Designing a minibinder against an Acidobacteriota C2H2-type domain protein

The chemical problem at this site was to cover a greasy patch with charges on either side of it. The target, a C2H2-type domain-containing protein from Acidobacteriota, presented aliphatic and aromatic side chains bordered by helical carboxylates and a basic stretch running into a strand. A binder had to bury the patch without leaving those charges stranded. All structures and binding outcomes described here were computed, not measured.

Target sequence: MVGSQDRGERELAEAMRQGMRRRGEQAFGEYFDRHGRSCALGAAYDGMYLLPADPGKARPQQLDRLFECLEGTVRRCPHAGCRKKLALGVIIVHLNDDHRWTREQIVDWLVGPSVADATH

Starting binder, 71 residues: QKKLIEILKELRKKTKKRMKESFEEYKEEMKEDEEEDEDFDEDEVLEDFKRYYKFKLQMKIRPVLEEFRNQ

A model of the two together, with the target as the first chain:
Amino acid sequence: MVGSQDRGERELAEAMRQGMRRRGEQAFGEYFDRHGRSCALGAAYDGMYLLPADPGKARPQQLDRLFECLEGTVRRCPHAGCRKKLALGVIIVHLNDDHRWTREQIVDWLVGPSVADATH
Amino acid sequence: QKKLIEILKELRKKTKKRMKESFEEYKEEMKEDEEEDEDFDEDEVLEDFKRYYKFKLQMKIRPVLEEFRNQ
């Protein structure tokens, strides 16, 4: 049912927000760079595990949930004129690296305007 | 040829297999959606998938490297 998908995307978005607070600048083409920056997925991973600079103490259950959410849903790319249809994790990388969306834009899309308020 | 090397090889193999499975599932889904006007460039989409699965592989490798570092 649709409810379980919304919950996973909401958790993903919250993890990404936490990672953005922990690493204030965005990386492109790399998940974590040498200067403490992270891409959108890197931010989600950082926020989920609250890692300092070394993510080696990952908790396997949280990793499985992250990947399940990213691979379990096919979505259309929200960028105007693009319309690629890809798995959620693939779209997030695509938005980050190809369309240069900010991590905040990606978060807003994940929790986005499918909310009923957009129709009123 | 240490135990580390074999673990890393297995992680790479599993990740590549999952990527191929995911891509085949995606292609089947696109065939069923015949009313789409979108052009499908298989090579372009495959490259998109590869970037994501590189992330997944890196995140699975890091705990293994950390464990061996602590020995």

The binder's third helix lay across the site, with Y52 against target L41, L70, G89 and V90 and hydrogen-bonded to target E71. Its first two helices reached the target's basic stretch, R83 to K85.

Trial 1. Predicted binding dropped sharply with Y52W+Y53I+F55M. No reliable pose emerged, so only the old contacts can guide interpretation. Binder Y52 and Y53 had met target E71, while F55 had lain among target Y31, L41, Y45 and F67. Reshaping these aromatics together probably spoiled the central fit.

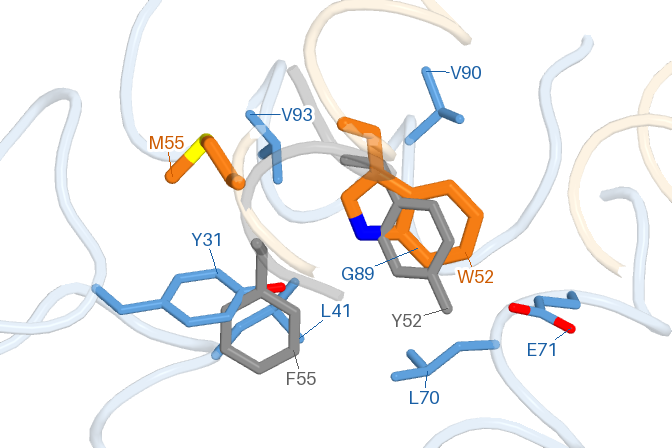
Y52W and F55M near target Y31, L41, E71 and V90, with old side chains gray, new ones orange and target residues blue. Here and below, any dashes link polar atoms that lie close in one sampled model; the text counts only contacts that most of the models share.

Trial 2. For Y26E+D48W+R51K, the prediction was a large loss against the starting design, again without a dependable pose. Binder Y26 had covered target K85 and L86, while D48 and R51 had formed salt bridges with target K84 and D98, respectively. Tryptophan could not replace that charge pairing, and lysine has a shorter reach than arginine, but the blame could not be apportioned.

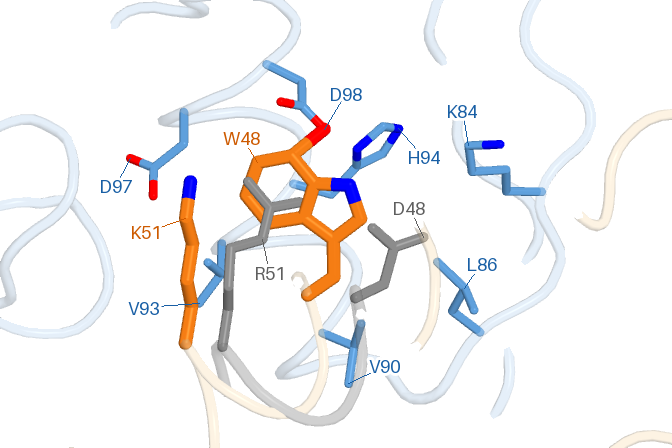
D48W and R51K near target K84, V93 and D98.

Trial 3. D37R+D39Y+K60L strengthened predicted binding, and all three changes were carried forward. Binder Y39 rested against target R83, where the aspartate had made no lasting contact, while L60 kept the lysine's contact with target F67. R37 did not engage the target. An aromatic face suits arginine and leucine suits a hydrophobic neighbor, so either might have offset the lost salt bridge between binder D33 and target K85.

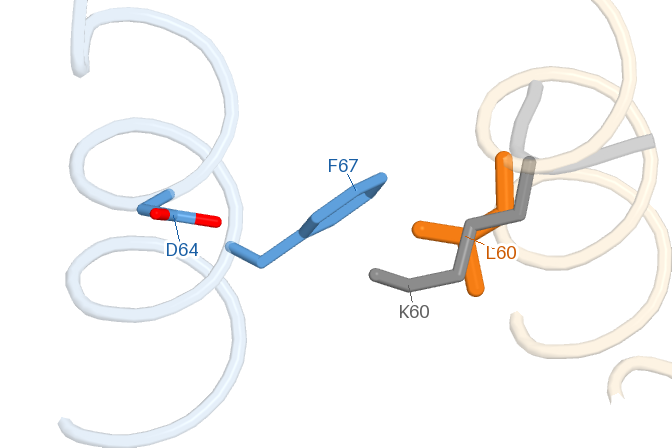
K60L beside target D64 and F67.

Trial 4. Once F55Y+M59H+F68I was introduced, the binder was predicted to bind more tightly, and this became the best design so far. Binder Y55 gave up target L41, kept Y31, reached G29 and V93, and hydrogen-bonded to D97. Binder H59 added target Y31 and L63 to the methionine's partners, F32 and Y45. I68 stayed off the interface, while the first helix gained contact with target V74. Rings with polar groups plausibly suited this partly aromatic, partly polar surface.

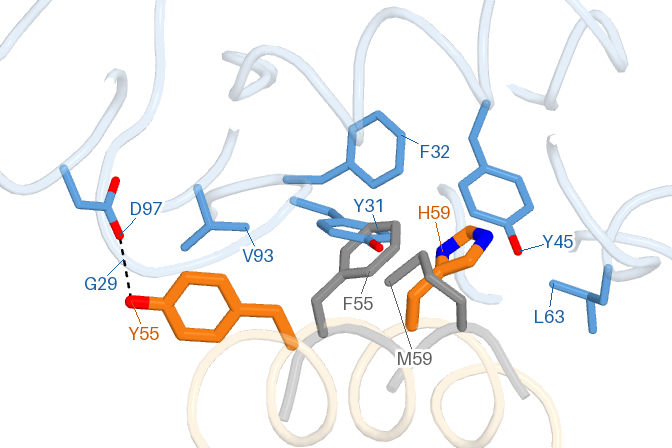
F55Y and M59H among target Y31, F32, Y45, L63 and D97.

Trial 5. Relative to the best design so far, R62D+P63I+E66Y was predicted to bind far worse. Binder R62 had hydrogen-bonded to the backbone of target F32 and lain along P55 and G56; aspartate did neither. The pose shifted, bringing binder I63 and Y66 near target P60 and drawing the first helix off V74. The new contacts apparently did not compensate.

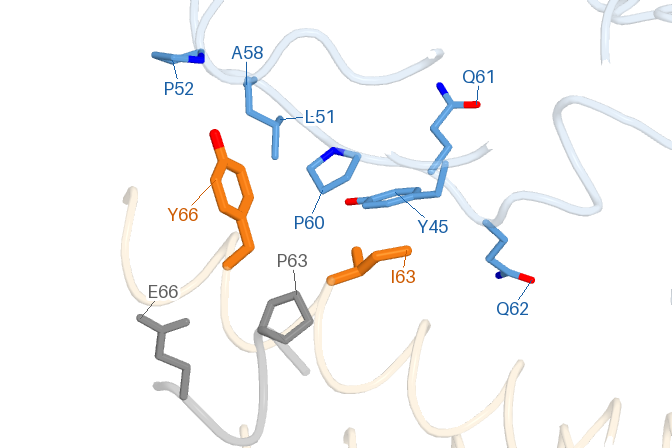
P63I and E66Y near target A58, P60, Q61 and Q62, with the old binder laid onto the new pose.

Trial 6. With Y26T+M30L+Y39D installed, the binder proved inferior in the prediction. Binder Y26 had spanned target V74, K85 and L86 and hydrogen-bonded to the K85 backbone, whereas threonine only grazed that strand. Binder L30 preserved contact with target K85, but D39 let go of target R83. Losing the two tyrosine surfaces was the likely cost.

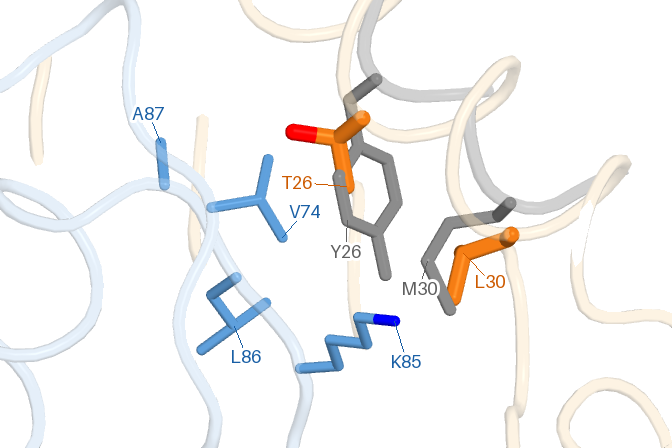
Y26T and M30L beside target V74, K85 and L86.

Trial 7. Predicted binding stayed about level with F23Y+E29F+E66Y, and the changes were not kept. Binder position 23 remained off the interface, and F29 touched target V74 as the glutamate had. Binder Y66 removed a like-charge approach to target D54 and met G56 and K57. That looked favorable chemically, yet the set brought no net gain.

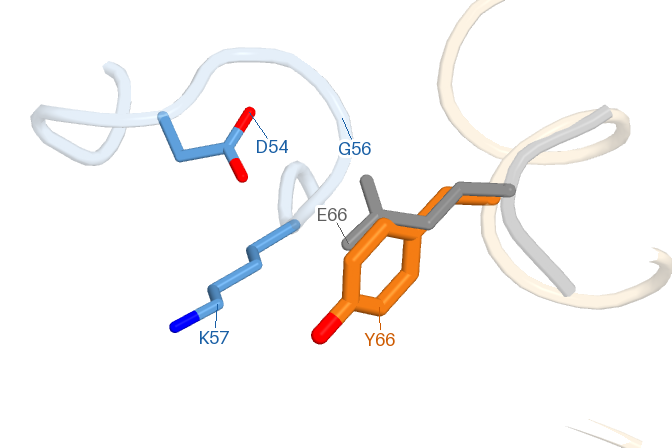
E66Y near target D54, G56 and K57.

Trial 8. For V45Q+K56I+P63L, the computed result was a loss against the best design so far. Binder Q45 only brushed target L86, which valine had covered. Binder I56 traded the salt bridge with target E71 for contact with Y45, and the leucine at 63 left target G56 and L63 for Y49. The new hydrophobic contacts seemed a poor exchange for those surrendered.

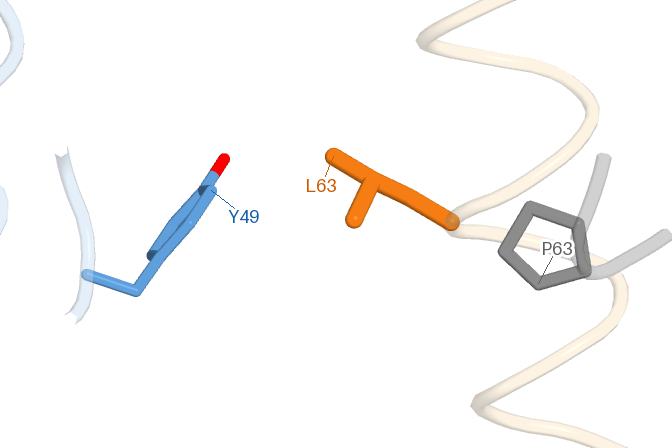
P63L near target Y49, with the old binder laid onto the new pose.

Trial 9. R18K+Y26F+V45I weakened predicted binding, conservative though each change was. Binder K18 still paired with target E71, and I45 still met target L86. Binder F26 kept the tyrosine's packing partners but could not hydrogen-bond to the target K85 backbone. That suggested a role for the hydroxyl, although contacts with target L63 also slipped.

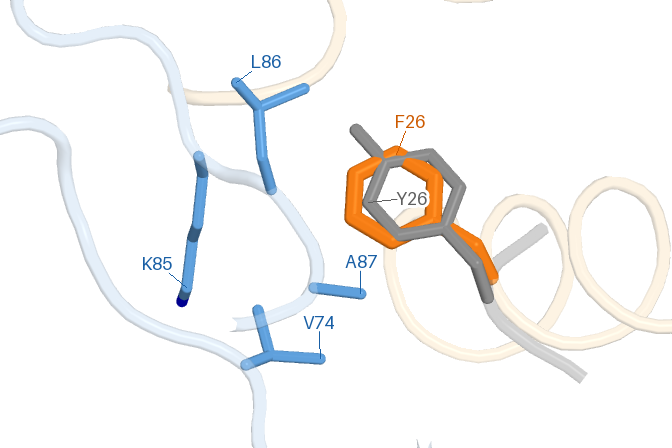
Y26F against target V74, K85 and L86.

Trial 10. Once E36I+Y55F+L60D was introduced, the modelled binding became weaker. Binder I36 lost the glutamate's salt bridge to target R76, and F55 stayed in place without the hydrogen bond to target D97. Binder L60, which had settled against target L63, became an aspartate touching Q62 instead. Each change removed a well-matched pairing, so any could have contributed.

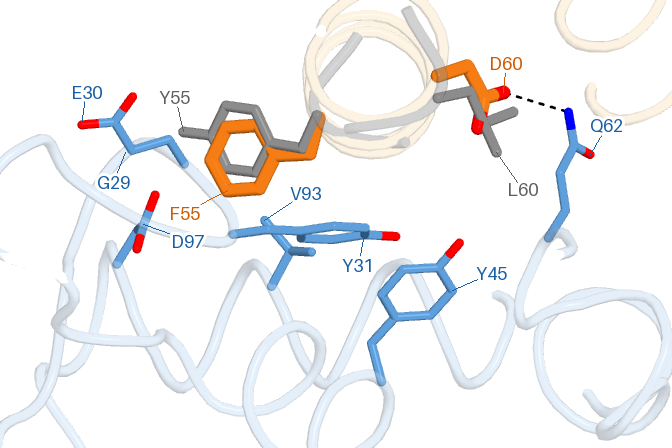
Y55F and L60D near target Y31, Q62, V93 and D97.

Trial 11. Relative to the best design so far, E44G+Y52F+P63T was expected to bind worse. Binder F52 occupied the same hydrophobic patch but lacked the hydrogen bond to target E71. Binder G44 forfeited the salt bridge to target K84, and T63 left target G56 and L63. Glycine may also have loosened the helix.

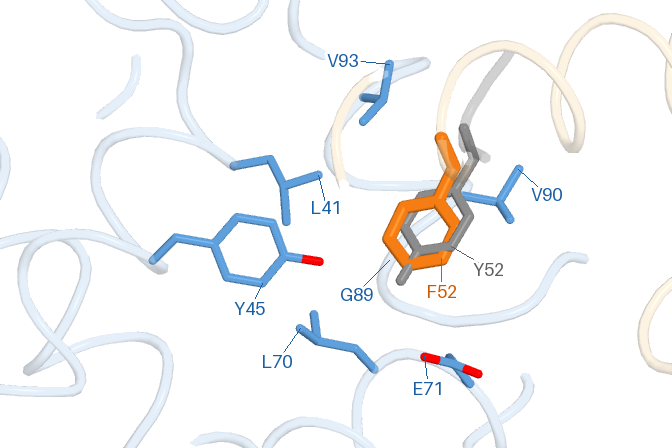
Y52F among target L41, E71, G89 and V90.

Trial 12. With E35I+D48H+Y53A installed, the binder was predicted to be far inferior. Position 35 made no persistent contact either way. Binder H48 touched target K84 and H94 but lost the K84 salt bridge, while A53 lost the tyrosine's packing and hydrogen bond with target E71. Easing the repulsion between binder D48 and target D98 evidently did not cover those losses.

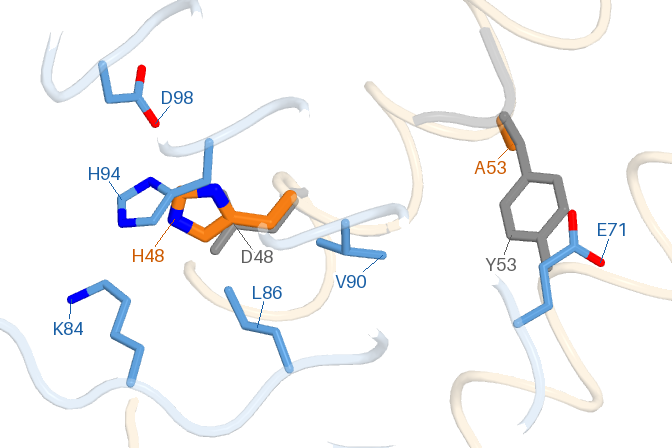
D48H and Y53A near target E71, K84, H94 and D98.

Trial 13. Computed binding fell steeply with Y39F+K56L+R62V. Binder F39 did not hold target R83, suggesting that a ring alone was insufficient there. Binder L56 exchanged the salt bridge to target E71 for contact with Y45, and V62 lost the arginine's hold on the target F32 backbone. The binder was probably left short of polar anchors.

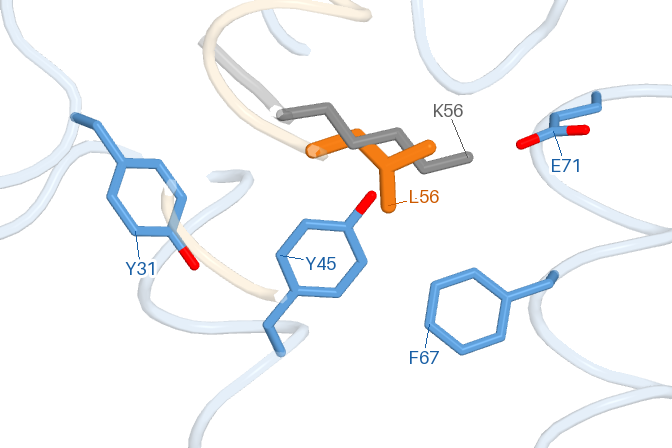
K56L near target Y45, F67 and E71.

Trial 14. For F49R+R51V+K56Q, the prediction was a heavy loss. Binder R49 placed a charge beside target V90, where phenylalanine had covered both A87 and V90. V51 and Q56 gave up salt bridges to target D98 and E71, respectively, and binder Y52 lost its hydrogen bond too. In effect, charge had moved from acidic partners to a greasy one, a likely mismatch.

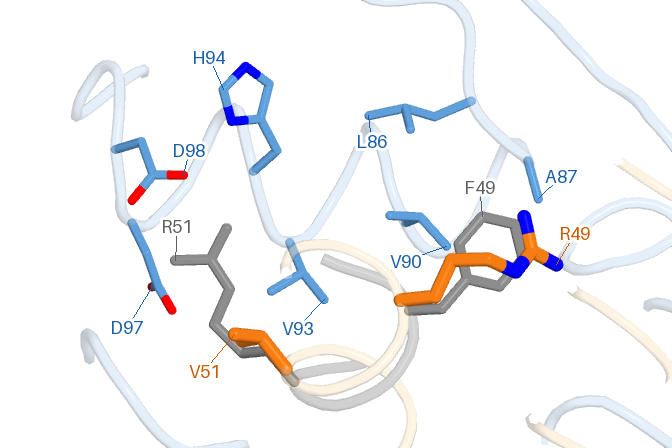
F49R and R51V near target A87, V90, V93 and D98.

Trial 15. Y52K+Y53N+R62L greatly weakened predicted binding and left no trustworthy pose. Both binder tyrosines had hydrogen-bonded to target E71, and R62 to the target F32 backbone. Lysine might in principle pair with E71, but was presumably a poor substitute for a ring against target L41 and V90.

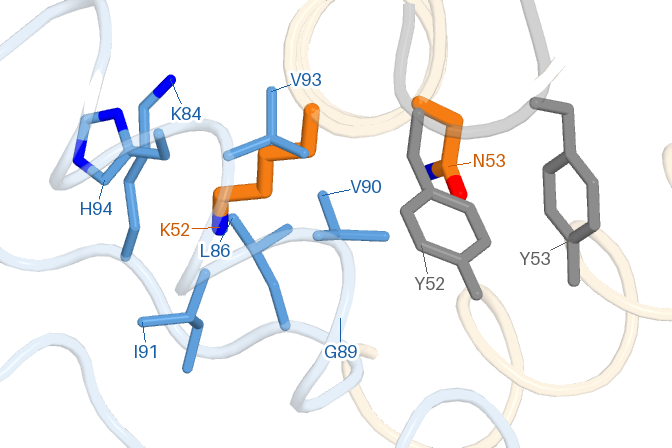
Y52K and Y53N near target G89, V90 and V93, with the variant laid onto the earlier design's pose.

Trial 16. Once M30Q+D48K+R62K was introduced, the binder was predicted to be much weaker. Binder K48 gained a salt bridge to target D98, but replaced an acid paired with target K84. Binder K62 retained the hydrogen bond to target F32 while losing P55, and Q30 only skimmed target K85. The third helix also lost contact with target L63. These contacts did not fully explain so large a drop.

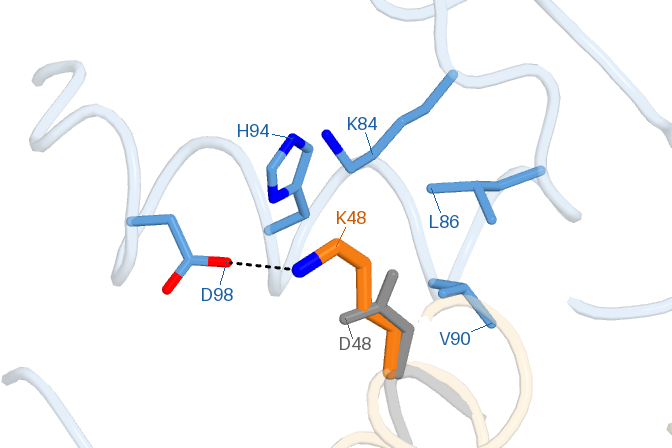
D48K near target K84, H94 and D98.

Trial 17. Relative to the best design so far, H59V+P63L+E66W probably bound worse, by computation. Binder V59 exchanged target F32 for F67, the leucine at 63 kept target L63 but lost G56, and W66 found no stable partner. The first helix also lost contacts with target V74 and K85, suggesting that changes here affected how the whole binder sat.

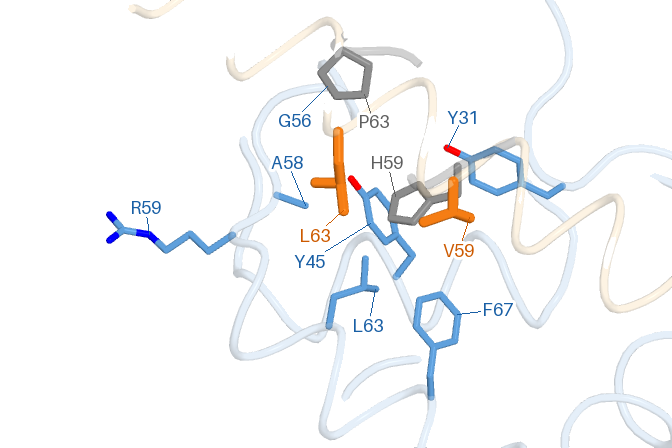
H59V and P63L among target Y31, Y45, L63 and F67.

Trial 18. With Y39D+H59M+P63I installed, the binder was again modelled as inferior. Binder D39 released target R83, and M59 shifted from target F32 and L63 toward L41 and F67. Binder I63 met target Y45 and L63 but not G56. The first helix loosened as in the previous trial, consistent with histidine and proline helping to seat the binder.

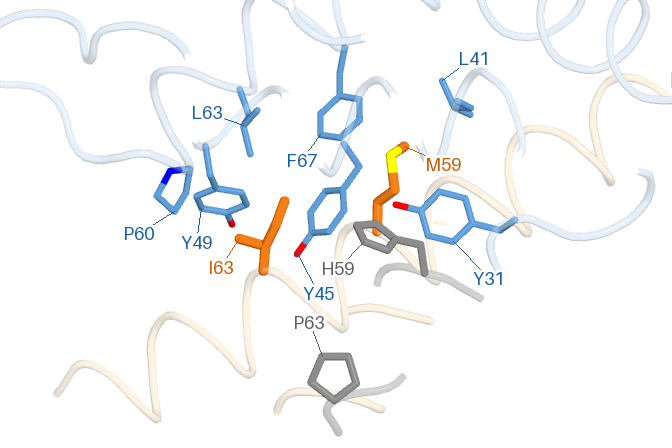
H59M and P63I among target Y31, L41, Y45, L63 and F67.

Trial 19. Predicted binding dropped markedly with Y26S+Y39D+H59A. Binder D39 did form a salt bridge with target R83 this time. However, S26 scarcely reached the target strand, and A59 kept target Y31 and Y45 while losing F32 and L63. One new ion pair apparently could not replace the lost rings.

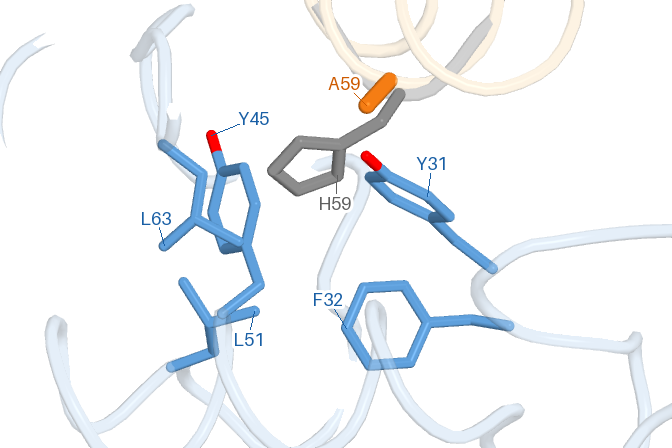
H59A near target Y31, F32, Y45 and L63.

The best design overall came from trial 4. It carried D37R+D39Y+F55Y+M59H+K60L+F68I and was predicted to bind far better than the start, with a confidently modelled interface.

Final binder: QKKLIEILKELRKKTKKRMKESFEEYKEEMKEDEEEREYFDEDEVLEDFKRYYKYKLQHLIRPVLEEIRNQ

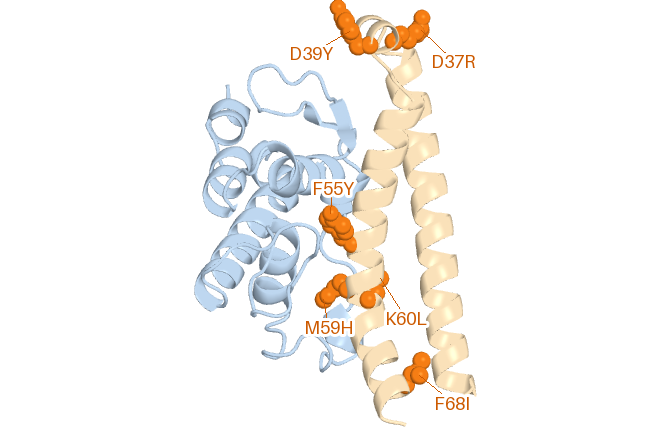
The final complex, with the target pale blue, the binder pale orange and side chains that differ from the start shown as orange spheres.

Because changes always came in groups, preferences at single positions remain inferences. The predictions favored a third helix that combined hydrophobic coverage with hydrogen bonding: binder F49 over target V90, Y52 and Y53 reaching target E71, Y55 reaching target D97, and H59 among the target's aromatics. Binder L60 and P63 covered target L63, with R62 bonded to the target F32 backbone. Tyrosines at binder 26 and 39 suited the target's strand and basic stretch.

Around that core, the predictions favored matched charges: basic side chains at binder 18 and 56 for target E71, arginine at 51 for target D98, and acids at binder 36 for target R76 and at 44 and 48 for target K84. They argued against shrinking the interface rings, removing tyrosine hydroxyls, placing charge on the hydrophobic patch, or trading established salt bridges for extra nonpolar contact.